His130 is the landmark of this site. It sits on a strand of the target, RNA 2',3'-cyclic phosphodiesterase from Bacillaceae, and belongs with Thr132 to one of the two His-x-Thr motifs that mark this enzyme family. Around it the surface offers two other things a binder can use: exposed aromatic rings, such as Phe49, Phe85 and Phe127, and many basic side chains, among them Lys35, Lys36, Lys87, Arg92, Lys125 and Arg135.

Target sequence: MAQHPHYFIGLTVSEEARRDLHTMEQRYSQTLLFKKWVHPQDYHLTLAFLGGSSDSQIEKVKQEVREYVKDVPPFSLALKGVGTFGKKEEPRIFWAGVTDPKELHILQRQVVHACETLGFTFDNKPFRPHITLSRKWKGKGSYQKNVEELQVEKDLTSSSWKVTNCVLFRTHLDRTPKYEIMATFPFGNVEEE

The binder is a 63-residue minibinder. Its second helix supplies most of the contacts, and the loop after that helix runs beside target residues Phe49 and Phe120 to Lys125.

Starting binder sequence: EEEEEEFEREFNEEELDEIMEEMYDIYFEHFMGGGIAGTLEEILEELREFIEEYRRRRREEEQ

Predicted starting complex, target first:
């Protein structure tokens, strides 16, 4: 059978946050030796990862997600700290955190519910908002010893930005940057006055 | 007509291994972060089938 393109629904970042993340990446990549660092145009926060999906499924996803998120109130995010997934000494994923408003979790549930009406089944792991910076530790010694030597800022602060929409991304594994925006889904009142 | 490929370019075996490794790490990220459709086992089977299908089609094309 032919394989389908991969898709996910997520948030872009503001241009200011993109610059802040790229500055952090440039500082950290000289000491934190990961195999791959995310291209600045690919920074994002995933809400729902759909995997391989047909064109007809994706058209339905666009319709349902647009409907399900239209009444979500816009909210603010800011960058907040860093973390990892995987083994503490040899993490697979290094990420920047964000502030954690309840509206972000409401949005994520609405996106997941929209997809569930179309037959997608999601795992029950807790939603952990994050913006991936790099993947697969390759440094000598432990990640934790290396990150301690960097004296990571005790206050990783950024300007906040307002989140007013989410987007559908398509993944292109054979290029960099690899994520293409296929659709945008605005929040809030769509009734114009 | 036959110049239309299923990928924008063809990949050798080493490039396929790199693609598989990257896809695994992307799936792992989303499994850990929540909101991933399917189980990890189903996702890994999808990845395996992708590579097997690509290799099968290359064998049938001779080129």
């Amino acid at each position: 059978m032919a394989q389908h393109p991969h898709y996910f629904i997520g948030l872009t970042v503001s241009e200011e946050a993109r610059r802040d993340l790229h500055t952090m990446e440039q500082r950290y990549s000289q000491t934190l030796l990961f195999k791959k660092w995310v291209h600045p145009q690919d920074y994002h926060l995933t809400l729902a990862f759909l995997g391989g999906s047909s064109d007809s499924q994706i058209e339905k996803v666009k319709q349902e997600v647009r409907e399900y998120v239209k009444d979500v109130p816009p909210f603010s995010l800011a960058l907040k700290g860093v973390g990892t997934f995987g083994k503490k000494e040899e993490p697979r994923i290094f990420w920047a955190g964000v502030t954690d408003p309840k509206e972000l979790h409401i949005l994520q549930r609405q996106v997941v519910h929209a997809c569930e009406t179309l037959g997608f089944t999601f795992d029950n792991k807790p939603f952990r908002p994050h913006i991936t910076l790099s993947r697969k530790w390759k440094g000598k010694g432990s990640y934790q010893k290396n990150v301690e030597e960097l004296q990571v800022e005790k206050d990783l602060t950024s300007s906040s930005w307002k989140v007013t929409n989410c987007v559908l991304f398509r993944t292109h594994l054979d290029r960099t940057p690899k994520y293409e925006i296929m659709a945008t889904f605005p929040f809030g009142n769509v009734e114009e006055e | 007509e036959e110049e239309e490929e299923e990928f924008e370019r063809e990949f050798n075996e080493e490039e396929l291994d790199e693609i598989m490794e990257e896809m695994y790490d992307i799936y792992f990220e989303h499994f850990m972060g929540g909101g991933i459709a399917g189980t990890l086992e189903e996702i890994l089977e999808e990845l395996r089938e992708f590579i097997e299908e690509y290799r099968r089609r290359r064998r049938e094309e001779e080129q």

Every verdict on binding below is a forecast drawn from a modelled interface, and the structures are computed too; nothing here is measured. Each variant is compared with the best design so far, which at first is the starting binder.

## A37Y

Q: Binder Ala37 lies in the loop after helix 2. Its backbone hydrogen-bonds with the backbone of target Phe49, and its small side chain rests against target Phe120 and Phe122. Does A37Y make the binder stick better to the target?

A: No, it is predicted to make binding worse, so the best design so far stays as it is. The model cannot place Tyr37 dependably, and no contact can be credited to it. A likely reason is size: a large ring replaces a methyl group that already sits against two target rings.

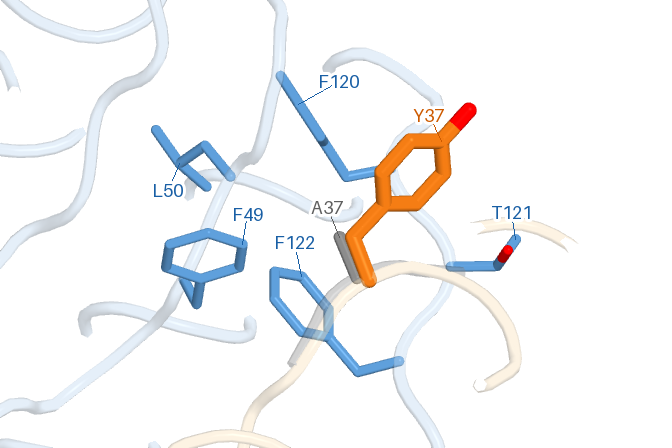
Close-up of A37Y, with the old side chain in gray, the new one in orange and target residues Phe49, Leu50, Phe120, Thr121 and Phe122 in blue. Dashes in these pictures mark polar contacts in a single prediction; a bond that most other predictions lack is treated as absent in the text.

## G35Y

Q: Two residues earlier in the same loop, binder Gly35 has no side chain and meets the target through a backbone-to-backbone hydrogen bond with Phe49. Is there any binding penalty from G35Y?

A: None is predicted, and no bonus either; the replacement is not carried forward. Tyr35 keeps the hydrogen bond and lies against target Thr46, Leu47, Ala48, Phe49, Phe127 and His130. Elsewhere, binder Ile36 loses its backbone hydrogen bond with target Asp123. That loss may offset part of the gain, though the contacts alone do not settle why so much new surface brings no advantage.

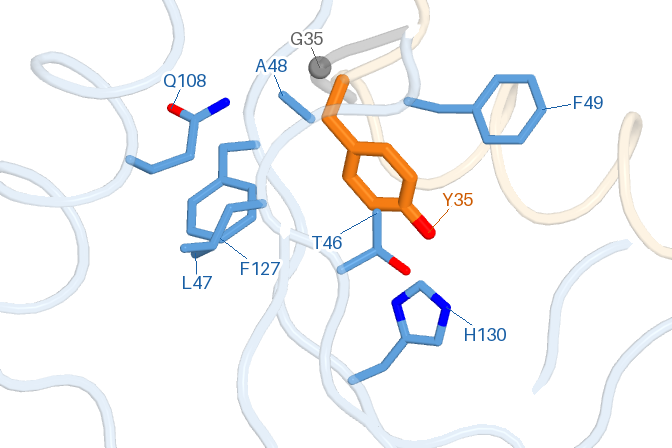
Close-up of G35Y, with target residues Thr46, Leu47, Ala48, Phe49, Gln108, Phe127 and His130.

## E8Y + G34D

Q: Binder Glu8, on helix 1, sits near target Asp174, a residue of like charge. Binder Gly34, in the loop, makes only light contact with target Lys125, Pro126 and Phe127. Describe the change in predicted affinity resulting from E8Y + G34D.

A: Predicted affinity falls by a large margin, and the best design so far is unchanged. Neither Tyr8 nor Asp34 settles into a reliable position in the model. Removing a like-charge neighbor might have been expected to help, so the contacts do not explain the drop, and the pair cannot be split into separate blame.

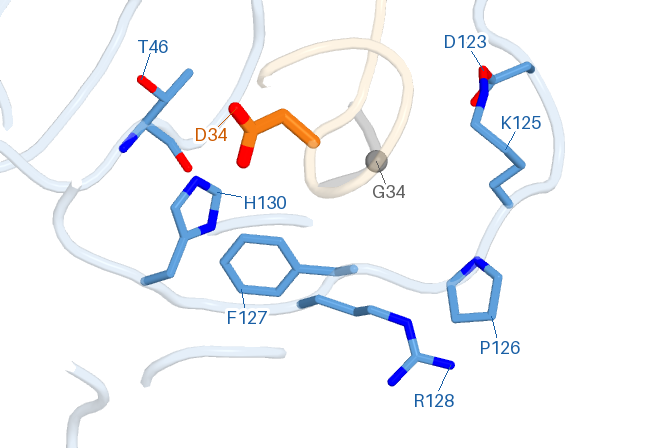
Close-up of G34D, with target residues Thr46, Asp123, Lys125, Pro126, Phe127, Arg128 and His130.

## F28S

Q: Binder Phe28, on helix 2, lays its ring against target Phe85, Gly86, Arg92 and Ile93. Does F28S make the binder stick better?

A: No, binding is predicted to get worse, and Phe28 stays. Ser28 keeps only a faint touch on target Arg92, and binder Glu29 no longer packs against target His130. The probable reason is that a small polar side chain cannot replace the apolar surface of an aromatic ring.

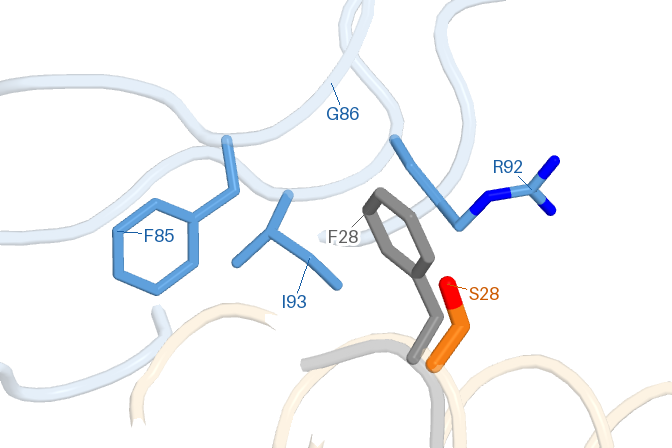
Close-up of F28S, with target residues Phe85, Gly86, Arg92 and Ile93.

## E29H + G33Q

Q: Binder Glu29, on helix 2, is busy: it hydrogen-bonds to target His130 and Thr132, forms a salt bridge with Arg135, and packs against Ile93, His130 and Thr132. Binder Gly33, at the helix's end, shares a backbone-to-backbone hydrogen bond with target Arg128. Is there any binding penalty from E29H + G33Q?

A: Yes, and a large one is predicted; neither replacement is kept. The model gives no trustworthy placement for His29 or Gln33. Losing the negative charge that pairs with Arg135 plausibly hurts, but the two changes come together and their shares are unknown.

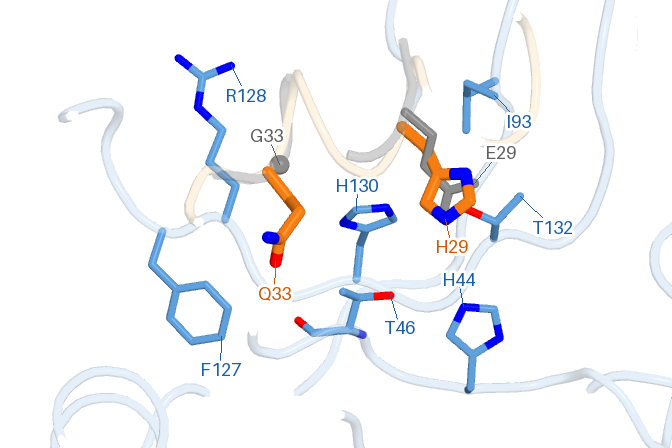
Close-up of E29H and G33Q, with target residues His44, Thr46, Ile93, Phe127, Arg128, His130 and Thr132.

## G35T

Q: Back to binder Gly35, whose only contact is the backbone hydrogen bond with target Phe49. Describe the change in predicted affinity resulting from G35T.

A: Predicted affinity rises by a large margin, and this variant becomes the best design so far. Thr35 keeps the hydrogen bond and adds contact with target Thr46, Leu47 and Phe127. Elsewhere, binder Glu3 gains a salt bridge with target Lys125, and the side chain of binder Glu4 hydrogen-bonds to the backbone of Gly86. Binder Phe11 and Ile26 lose their contacts with Asp174 and Arg135. Since the tyrosine at this position touches more yet gains nothing, a modest side chain seems to suit the spot better than a bulky one.

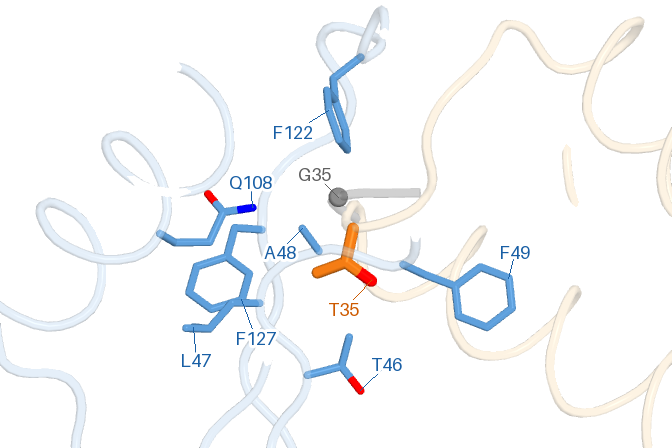
Close-up of G35T, with target residues Thr46, Leu47, Ala48, Phe49, Gln108, Phe122 and Phe127.

## E3R

Q: Binder Glu3, on helix 1, now holds a salt bridge with target Lys125. Does E3R make the binder stick better?

A: Yes, it is predicted to improve binding, and Arg3 is carried forward. This is surprising, because Arg3 finds no lasting partner on the target. The gains lie elsewhere: the backbones of binder Ile36 and Gly38 hydrogen-bond to target Lys125, and the side chain of binder Glu46 reaches the backbone of Gly52, while Glu4 loses its hydrogen bond to Gly86. These shifts may contribute, but the replaced residue's own contacts do not explain the result.

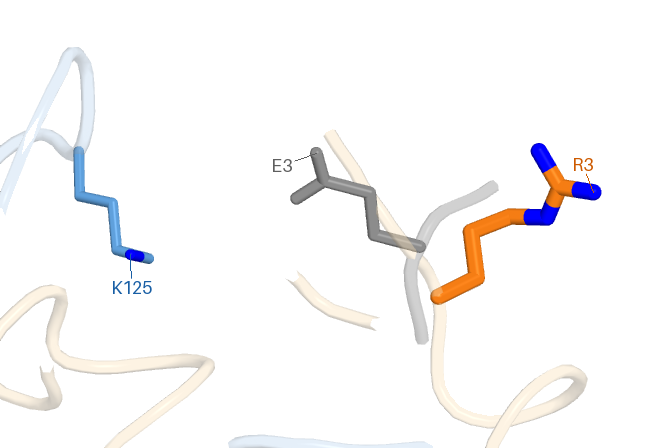
Close-up of E3R, with target residue Lys125.

## E21Q + G33A

Q: Binder Glu21, on helix 2, forms salt bridges with target Lys35 and Lys136 and packs against Lys136. Binder Gly33 still offers only its backbone hydrogen bond with target Arg128. Is there any binding penalty from E21Q + G33A?

A: None; a bonus is predicted, and both replacements join the best design so far. Gln21 only grazes target Lys35, Arg92 and Lys136. Ala33 keeps the hydrogen bond and adds contact with Phe85. Binder Ile26 regains Arg135, while Glu22 loses Leu173 and His30 loses its hydrogen bond to Thr46. The small apolar contact with Phe85 may help, but nothing separates the two replacements.

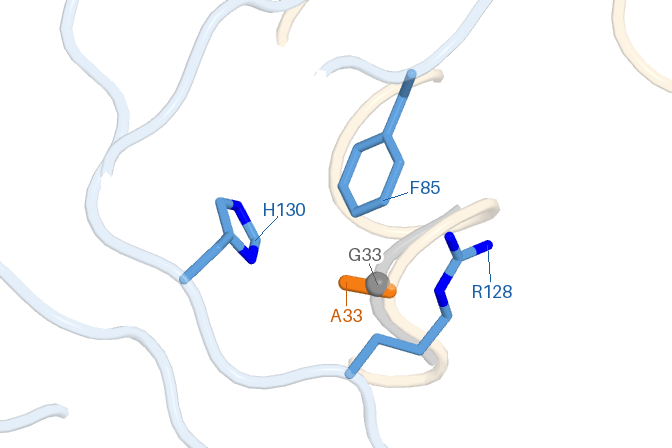
Close-up of G33A, with target residues Phe85, Arg128 and His130.

## E8L

Q: In the best design so far, binder Glu8 no longer sits by Asp174; it forms salt bridges with target Lys87 and Arg92. Describe the change in predicted affinity resulting from E8L.

A: Predicted affinity falls, and Glu8 stays. Leu8 still packs against target Arg92, but both salt bridges go, and binder Glu4 loses its own with Arg92. The likely reason is charge: a neutral side chain cannot pair with two basic residues.

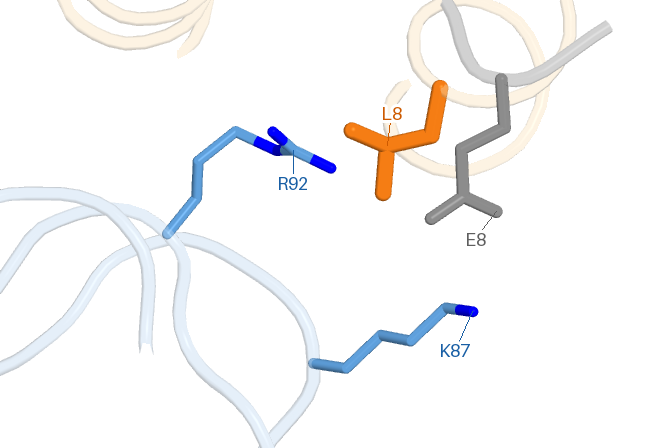
Close-up of E8L, with target residues Lys87 and Arg92.

## D25S + F31Y

Q: Binder Asp25, on helix 2, forms a salt bridge with target Arg92 and packs against Arg92 and Arg135. Binder Phe31, near the helix's end, has no lasting contact in the best design so far. Does D25S + F31Y make the binder stick better?

A: No, binding is predicted to stay roughly where it was, and neither replacement is kept. Ser25 hydrogen-bonds to target Arg92 and still touches Arg135, while Tyr31 lies against Lys125. Binder Glu13 gains contact with Lys136, and Glu22 a salt bridge with Arg135. These gains may balance the lost charge at position 25, but the pair hides each one's effect.

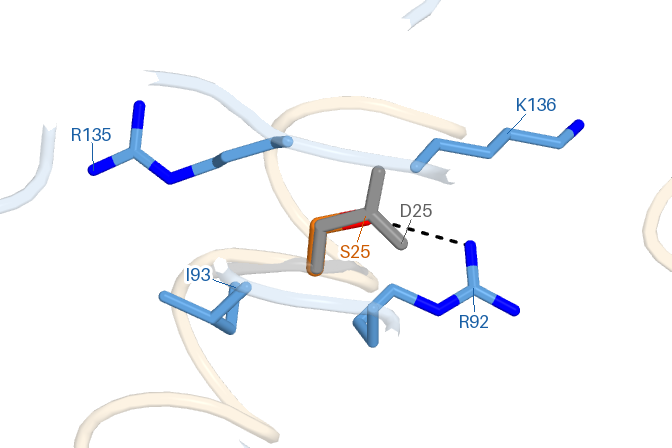
Close-up of D25S, with target residues Arg92, Ile93, Arg135 and Lys136.

## E22D

Q: Binder Glu22, on helix 2, forms salt bridges with target Lys36 and Lys178 and packs against Lys36. Is there any binding penalty from E22D?

A: None is predicted, and no bonus either, so Glu22 remains. Asp22 keeps Lys36 but gives up Lys178. Binder Gln21 gains a hydrogen bond to target Lys136, while Asp25 and Ile26 lose contact with Arg135. Keeping the negative charge beside Lys36 probably matters more than the side chain's length.

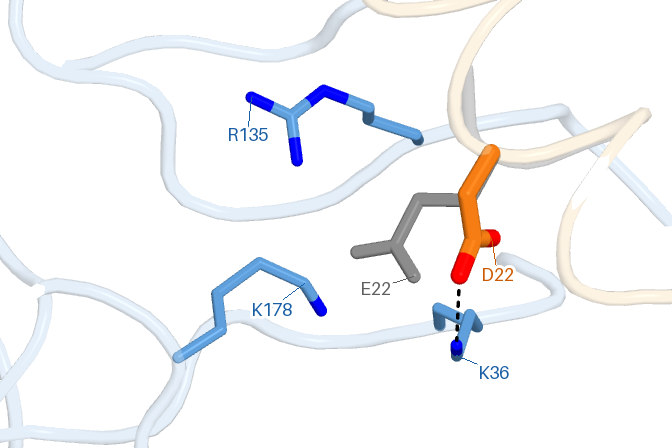
Close-up of E22D, with target residues Lys36, Arg135 and Lys178.

## R9D + E46F

Q: Binder Arg9, on helix 1, has no lasting target contact. Binder Glu46, on helix 3, hydrogen-bonds through its side chain to the backbone of target Gly52. Describe the change in predicted affinity resulting from R9D + E46F.

A: Predicted affinity falls by a large margin, and the best design so far stands. Asp9 finds no partner, and Phe46 swaps Gly52 for contact with target His6. On helix 1, binder Glu4 loses its links to Lys87 and Arg92, and Glu8 its salt bridge with Lys87. Those lost charge pairs plausibly account for part of the fall, but which replacement causes it stays open.

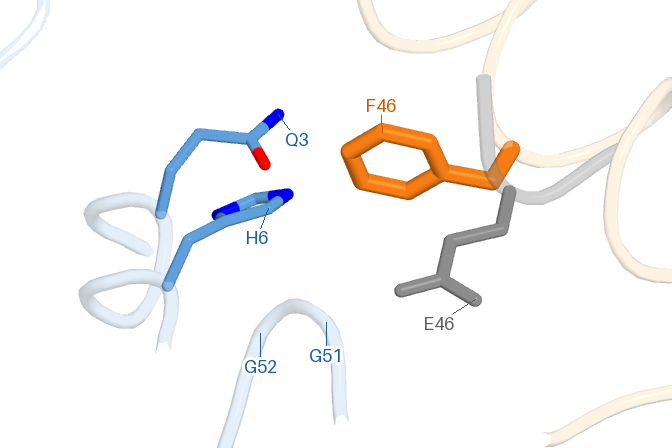
Close-up of E46F, with target residues Gln3, His6, Gly51 and Gly52.

## I19E

Q: Binder Ile19, on helix 2, packs against target Leu173. Does I19E make the binder stick better?

A: No, binding is predicted to stay about level, and Ile19 is retained. Glu19 still rests against Leu173, which may be why exchanging an apolar side chain for a charged one costs so little here.

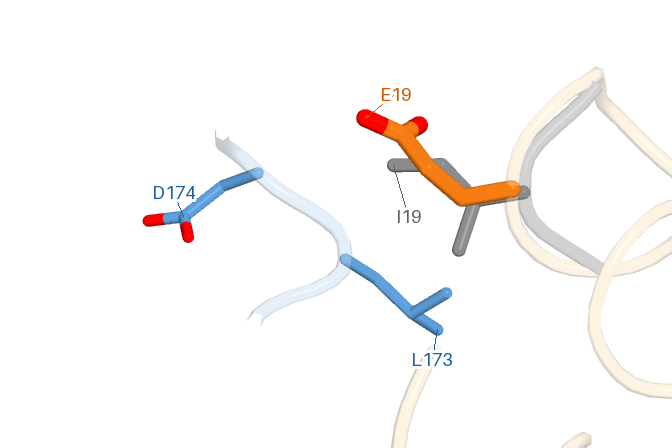
Close-up of I19E, with target residues Leu173 and Asp174.

## E22D + M32V

Q: Binder Glu22 again pairs with target Lys36 and Lys178, and binder Met32, late in helix 2, packs against target Phe85. Is there any binding penalty from E22D + M32V?

A: None is predicted, nor any bonus, and the best design so far is unchanged. Asp22 keeps Lys36 and loses Lys178; Val32 still meets Phe85. Binder Glu2 gains a salt bridge with Arg128 and a side-chain hydrogen bond to the backbone of Gly86, while Ile26 loses Arg135. Both replacements preserve character, acidic for acidic and apolar for apolar, which probably explains the level result.

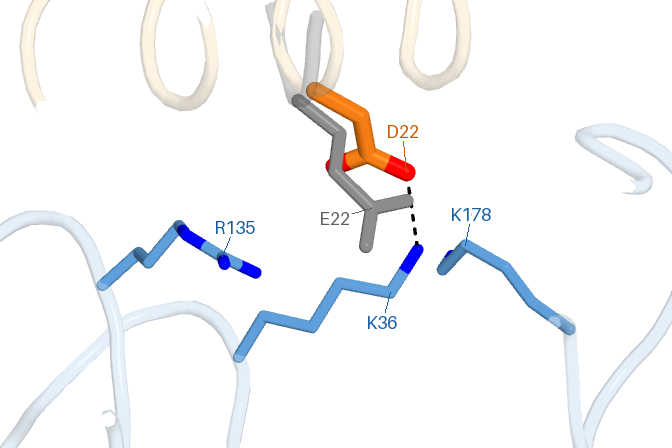
Close-up of E22D, made here together with M32V, with target residues Lys36, Arg135 and Lys178.

## E18Y + I26L

Q: Binder Glu18, on helix 2, forms a salt bridge with target Lys36. Binder Ile26, further along, packs against target Phe49 and Arg135. Describe the change in predicted affinity resulting from E18Y + I26L.

A: Predicted affinity falls, and neither replacement is kept. Tyr18 hydrogen-bonds to Lys36 but no longer offers a charge. Leu26 loses Phe49 and only skims Arg135, Thr171, Leu173 and Tyr179, and binder Asp25 lets go of Arg135. Weaker charge pairing and lost apolar contact could both contribute; the pair does not say which matters more.

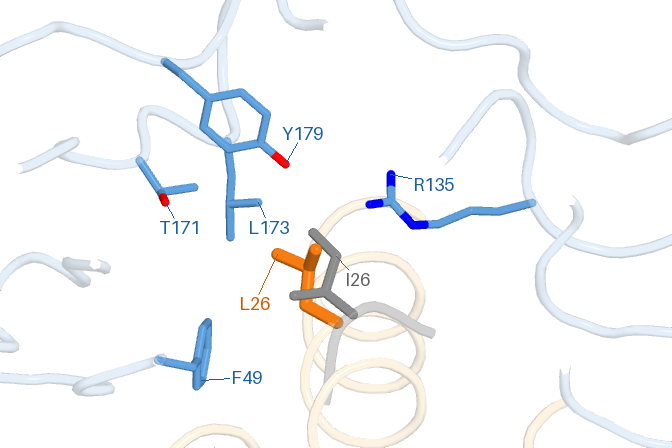
Close-up of I26L, with target residues Phe49, Arg135, Thr171, Leu173 and Tyr179.

## H30N

Q: Binder His30, on helix 2, packs against target Thr46 and Phe49. Does H30N make the binder stick better?

A: No, binding is predicted to hold about where it was, and His30 stays. Asn30 keeps Phe49 but loses Thr46, while binder Glu22 gains a salt bridge with Arg135. That gain may make up for the smaller side chain's lost contact.

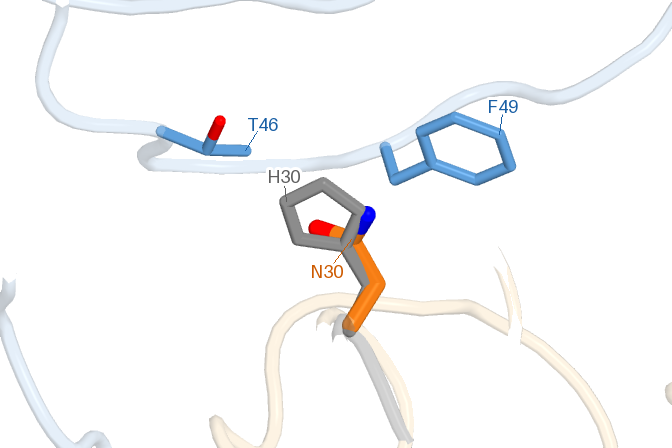
Close-up of H30N, with target residues Thr46 and Phe49.

## The design that stands

The overall best is the variant that carries G35T, E3R, E21Q and G33A together. It is predicted to bind far better than the starting binder.

Final binder sequence: EEREEEFEREFNEEELDEIMQEMYDIYFEHFMAGTIAGTLEEILEELREFIEEYRRRRREEEQ

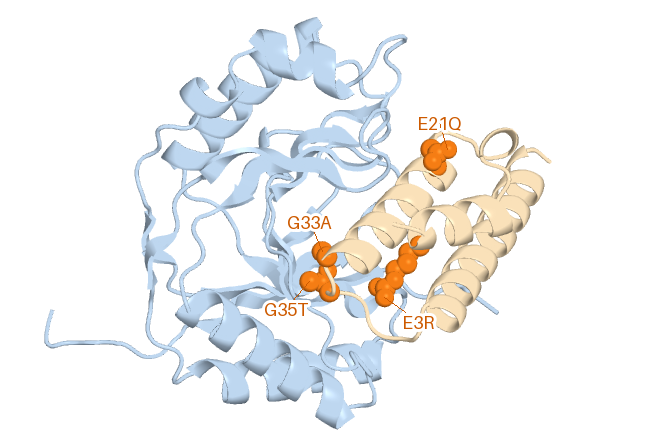
The whole final complex, target in pale blue and binder in pale orange, with the side chains that differ from the start shown as orange spheres.

## What this target wants from a binder

The predictions favor a helix that sets an aromatic ring at position 28 against target Phe85, Gly86, Arg92 and Ile93, since serine there loses ground. They favor an acid at position 8 for Lys87 and Arg92, and an acid at 22 for Lys36, where glutamate and aspartate do equally well. Glu29 touches His130, Thr132 and Arg135 at once and looks worth keeping, though its only test came paired with another change.

In the loop, the predictions favor small side chains. Threonine at 35 is the clearest gain, tyrosine there adds nothing, and tyrosine at 37 hurts. Alanine at 33 belongs to a successful pair, so its own share is unproven. Positions 19 and 30 tolerate the replacements tried.

What to avoid, on these predictions, is bulk at position 37, the loss of the ring at 28, and the loss of acidic charge at 8. A count of contacts is not enough to go on: Tyr35 gains many without benefit, while Arg3 gives one up and the design still improves.